# Minibinder mutations against endoribonuclease YbeY

The target is endoribonuclease YbeY from Chloroflexota.

Target sequence: MLRATRLAEVWSRELAEFSIGINITPPFGRRVRKAWICGIVDGVLAAEGIDYPAEVSVLITDDETVRELNRAYRKIDSTTDVLAFAFQEEAEGSVFPTGAERVTHLGEVIVSLPQAERQAGELGHSLKRELAALVVHGVLHLLGYDHEKPEDKGRMAAREAEISARLG

Starting binder: MMNLEELRALLRYIAKNWRKNLPYAIRETKRVIRESKEGMAQTSNPAFKFLYTFLIHYAEDHLEFLRERQ

In silico complex, binder last:
Amino acid sequence: MLRATRLAEVWSRELAEFSIGINITPPFGRRVRKAWICGIVDGVLAAEGIDYPAEVSVLITDDETVRELNRAYRKIDSTTDVLAFAFQEEAEGSVFPTGAERVTHLGEVIVSLPQAERQAGELGHSLKRELAALVVHGVLHLLGYDHEKPEDKGRMAAREAEISARLG
Amino acid sequence: MMNLEELRALLRYIAKNWRKNLPYAIRETKRVIRESKEGMAQTSNPAFKFLYTFLIHYAEDHLEFLRERQ
């Protein structure tokens, strides 16, 4: 497992350390950097007030891998460009067993880079802006947000805007 | 042999229900680890290898937790 990144700057919280594993399917690594993705995930977890050690996995991959995951294994919003496989279901209050020294495994976010690129083109956005939005969206789903609920929709949009402004 | 999603589902079930039958929870967590390693060895897709690696890490962590309760 990759503990790729700490926060880019010292922040005043309890110094909770997030473990963020990132895999970028070749050749996409020349188009997006792991450190940048890590910064996005760190930003979301911090903005959501996560003050315990947490783990998130992010996979930036191709259309075929996302389709295979959708078809064969599990689907979360099958028409979307991002999959989120939560180990923690906020609505049920279920959490992997944790102690003070243990890390909470939030789950995995999977994004298709080609799909993100097509959507960026359709919306007149840069690829980076679109990719950041998808990663934020996926992480919020791991934390239990449901974009179909009105109260969550506004909060998700606010977090996406906040992170985009920070990474600008 | 279970696929990636079935293994994830089993681990989540164990996490929710381990108190009901701890020996079962330990055995099935070991099974998740074993079959995830087998699945990882059988795929040539690096993305799937990465996902299996993450699942193995989760399951090993959970096994340690369960053994502390044994």

All structures and binding effects described here are computed, and none is measured.

## Helix 1 and the first turns of helix 3

In trial 1, the R8A variant's predicted affinity is lower than that of the parent, the starting binder. R8, in binder helix 1, forms a salt bridge with target E108, hydrogen-bonds to the backbone of target F85, and lies against target F85 and F87. The variant cannot be placed reliably, but alanine is probably too short and nonpolar to replace these interactions.

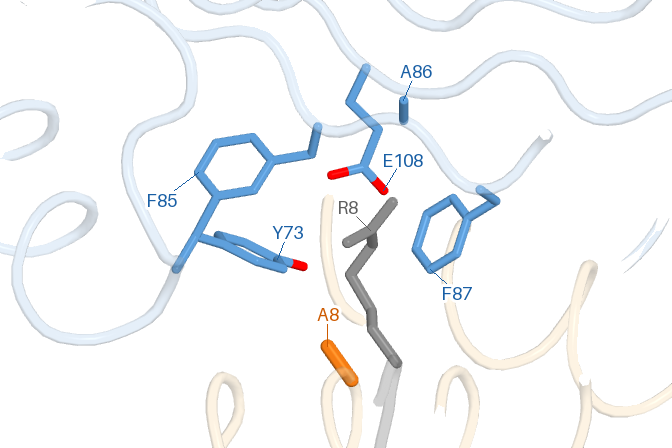
R8A near target F85, F87 and E108, with the old side chain gray, the new one orange and target residues blue. These views use one predicted model apiece and draw its polar contacts as dashes; a bond that most other predictions lack is treated as absent in the text.

In trial 2, E5Q is predicted to leave binding about as it is. E5, in binder helix 1, rests against target Y73, and glutamine keeps its shape without the charge. The variant's placement is uncertain, and the parent is retained.

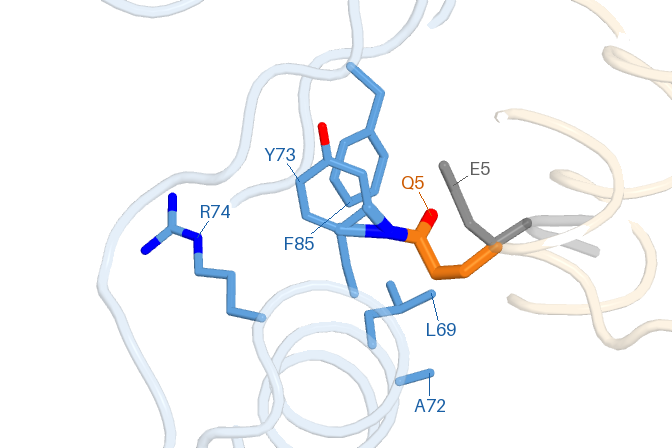
E5Q near target A72 and Y73.

For A47I, in trial 3, the computed result is a loss. A47, early in binder helix 3, touches target L59. A branched side chain may crowd this spot, although no dependable model of the complex shows it.

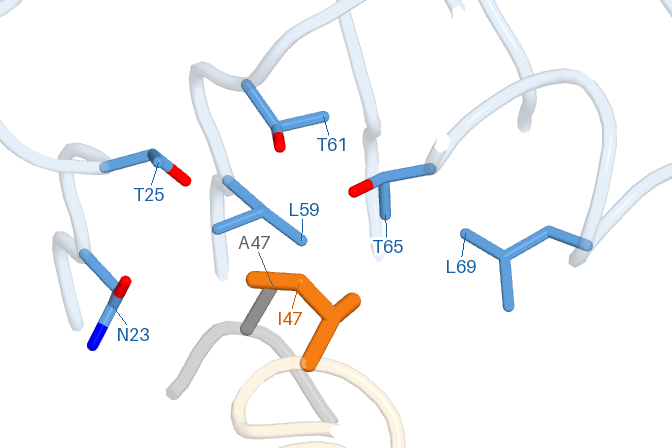
A47I near target L59, T65 and L69.

According to the prediction, R12Y+F50T (trial 4) makes the binder worse at holding the target. In helix 1, binder R12 contacts target F87 and pairs with target E89, while F50 in helix 3 covers target G21, I22, N23 and S57. Losing either the charge or the ring could be responsible, and the new contacts are unresolved.

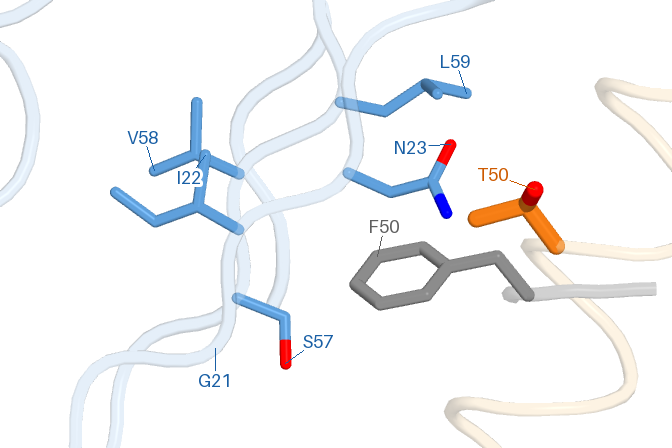
F50T near target G21, I22, N23 and S57.

In trial 5, the K16V variant's predicted affinity roughly matches the parent's. Binder helix 1 gives up the salt bridge from K16 to target E92, and valine finds no lasting partner. That bridge seems to contribute little, but the mutation is not kept.

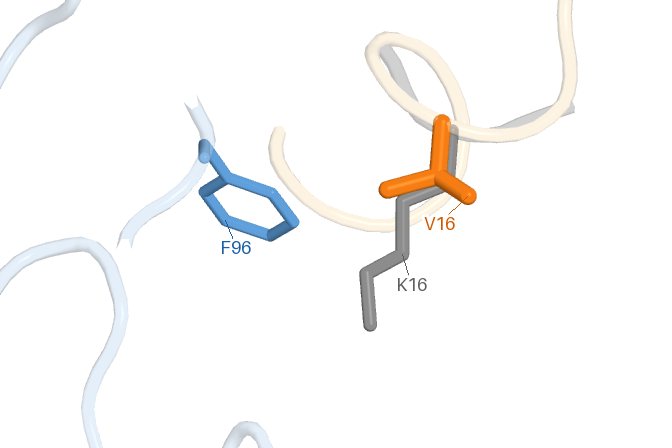
K16V near target F96, with the old binder superimposed on the new pose.

## Helix 3 and the target's strands

In trial 6, F54D is predicted to strengthen binding greatly, and it becomes the parent. F54, midway along binder helix 3, lies over target E55, V56, S57 and E108, a mostly polar patch. Aspartate hydrogen-bonds to target S57 and H105, despite the like charge of target E108 close by. The binder shifts, bringing its F50 against target V58 and moving its A47 from target L59 to L69. A short hydrogen-bond acceptor plausibly suits this patch better than a bulky ring.

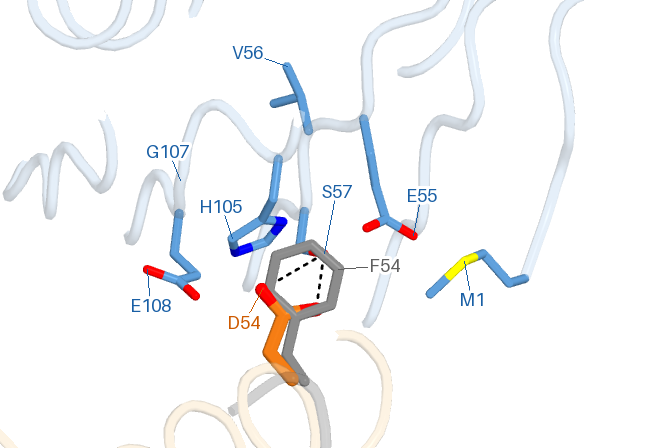
F54D near target S57, H105 and E108.

For F50H, in trial 7, the computed result is a loss. Binder F50 now spans target N23, S57, V58, L59, E108 and I110. Histidine hydrogen-bonds to target N23 and S57 and still touches L59, but leaves the others, and binder D54 loses its bond to target H105. The new polar contacts apparently do not repay the lost nonpolar packing.

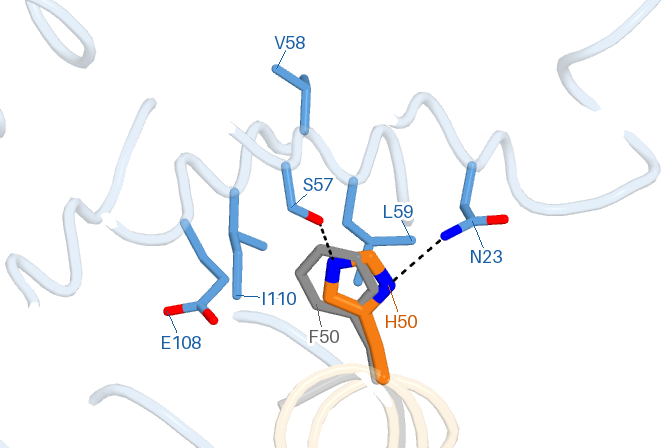
F50H near target N23, S57, L59 and I110.

According to the prediction, F50Y+F65Q (trial 8) makes the binder far worse at holding the target. Binder Y50 retains only target N23 and S57. Late in helix 3, replacing F65 with glutamine trades target A100 and E101 for R102, and the binder shifts. The added hydroxyl may fit poorly among the strands, but the two mutations' effects cannot be separated.

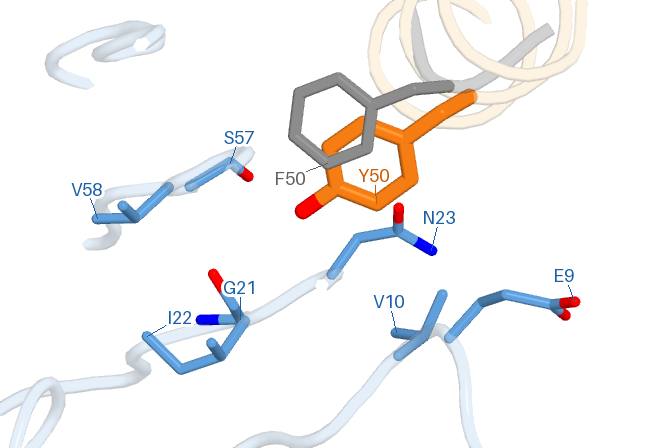
F50Y near target N23, S57 and V58.

## Polar positions in helices 1 and 3

In trial 9, the R8Y variant's predicted affinity is far below the parent's. Tyrosine still touches target F87 and hydrogen-bonds to target E108. However, it lacks binder R8's salt bridge to E108 and its bonds to the backbone of target F85 and A86. A ring seems a poor substitute for the charged guanidinium group and its hydrogen-bond donors.

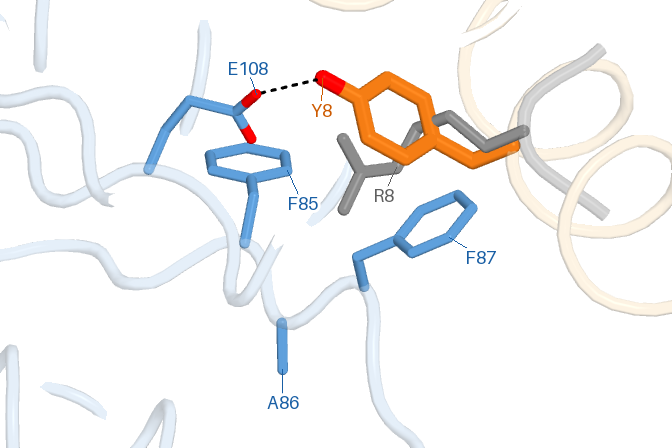
R8Y near target F85, A86, F87 and E108.

In trial 10, E5T+H62A is predicted to weaken binding. Binder T5 stays against target Y73. In helix 3, H62 only grazes target E101, whereas alanine meets target F96. The binder shifts so that its I14, A15 and W18 also reach F96, while its D54 loses the bond to target H105 and its F65 leaves target E101. Neither mutation can be singled out.

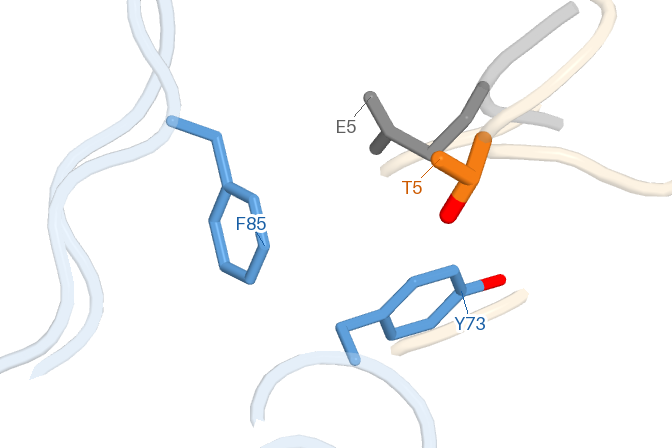
E5T near target Y73 and F85.

For R12Y+D54Q, in trial 11, the computed result is a loss. Binder Y12 keeps contact with target F87 and E89 but lacks arginine's hydrogen bond to the F87 backbone. Binder Q54 bonds to target S57 but no longer to H105. Removing the like charge beside target E108 therefore brings no net benefit in this pair, although either mutation could carry the cost.

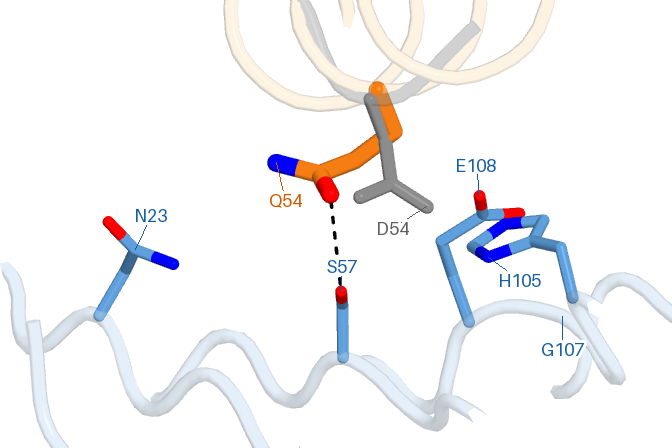
D54Q near target S57, H105 and E108.

## The N-terminal end of helix 3

According to the prediction, P46I (trial 12) makes the binder better at holding the target, and it joins F54D in the parent. Binder P46 only brushes target T65, whereas isoleucine reaches target L59, probably supplying useful hydrophobic contact. Binder L51 also gains target L69, but it does so in several poorer variants too.

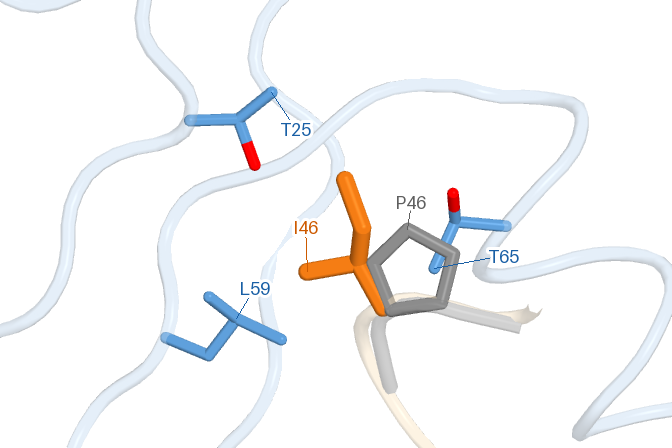
P46I near target T25, L59 and T65.

In trial 13, the I46W variant's predicted affinity is lower than the parent's. Tryptophan gives up the contact with target L59 and only skims target T25. Binder position 46 appears to need a shape that fits against L59, which extra hydrophobic bulk does not provide.

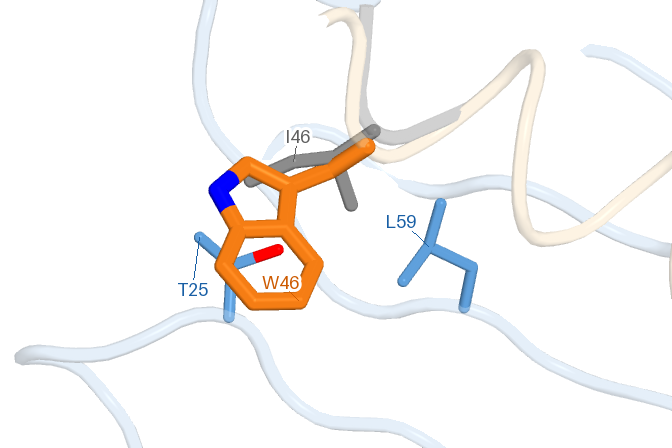
I46W near target T25 and L59.

## Helix 1 and the C-terminal end of helix 3

In trial 14, R8K is predicted to weaken binding. Lysine remains beside target F87 but makes neither the salt bridge to target E108 nor the backbone bonds to target F85 and A86. New hydrogen bonds from binder R12 to the target A86 backbone and from binder Y58 to E108 do not compensate. Positive charge alone seems insufficient without arginine's reach and geometry.

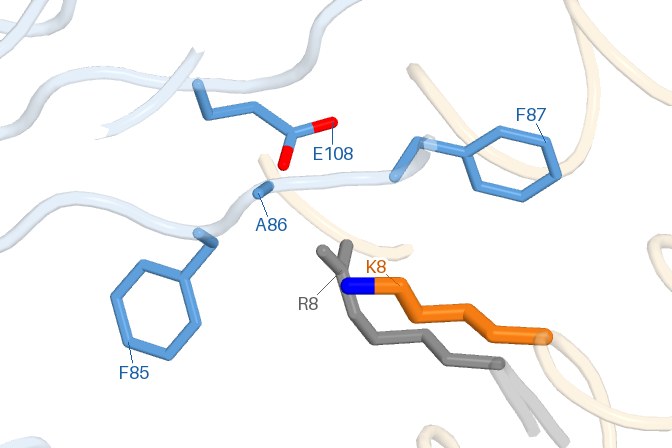
R8K near target F85, A86, F87 and E108.

For E5V, in trial 15, the computed result is a loss. Valine still touches target Y73, but binder F48 leaves that ring, and binder L55 replaces L11 against target F87. These contacts do not clearly explain the result. Valine and threonine are both short and β-branched, which may suit this helical position less well than glutamate or glutamine.

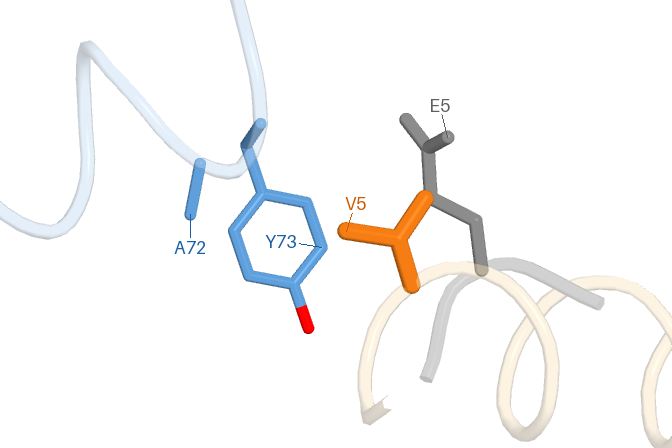
E5V near target A72 and Y73.

According to the prediction, A15K+F65Y (trial 16) makes the binder better at holding the target, and both mutations are kept. In helix 1, binder A15 has only slight contact with target T98 and E101, whereas lysine lies along target F87 and forms a salt bridge with E101. Binder Y65 preserves phenylalanine's contacts with target A100 and E101, and binder Y58 gains a hydrogen bond to target E108. The salt bridge is a plausible contributor, but neither mutation is tested alone.

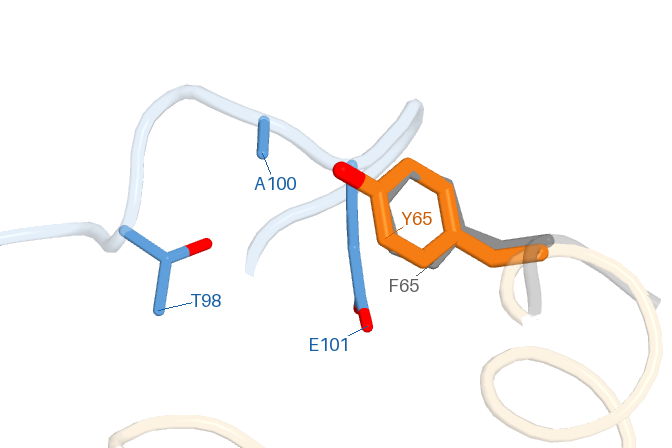
F65Y near target T98, A100 and E101.

## The whole interface

The best design carries A15K+P46I+F54D+F65Y. It is predicted to bind far better than the starting binder, and its interface is modelled with confidence.

Final binder: MMNLEELRALLRYIKKNWRKNLPYAIRETKRVIRESKEGMAQTSNIAFKFLYTDLIHYAEDHLEYLRERQ

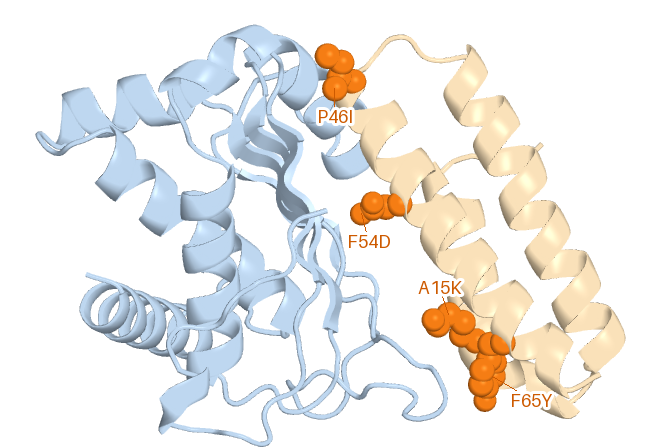
The final complex, with the target pale blue, the binder pale orange and side chains that differ from the start as orange spheres.

In binder helix 1, the predictions favor arginine at position 8, linking target E108 to the backbone of target F85 and A86. Binder L11, R12 and K15 surround target F87, with K15 also pairing with target E101. A long polar side chain is preferred at binder position 5, beside target Y73, while the charge at position 16 looks dispensable in the starting design.

In binder helix 3, they favor aspartate at position 54, facing target S57, and phenylalanine at 50, across the target's strands. Isoleucine at 46 meets target L59, and alanine at 47 joins binder F48 and L51 around target L69. Binder H57, Y58, D61 and H62 supply hydrogen bonds, and an aromatic residue at 65 rests on target A100 and E101.

The predictions argue against alanine, lysine or tyrosine at binder position 8, valine at 5, tryptophan at 46, isoleucine at 47, histidine at 50 and phenylalanine at 54. E5T, R12Y, F50T, F50Y, D54Q, H62A and F65Q appear only in unfavorable pairs, so the evidence against each is weaker.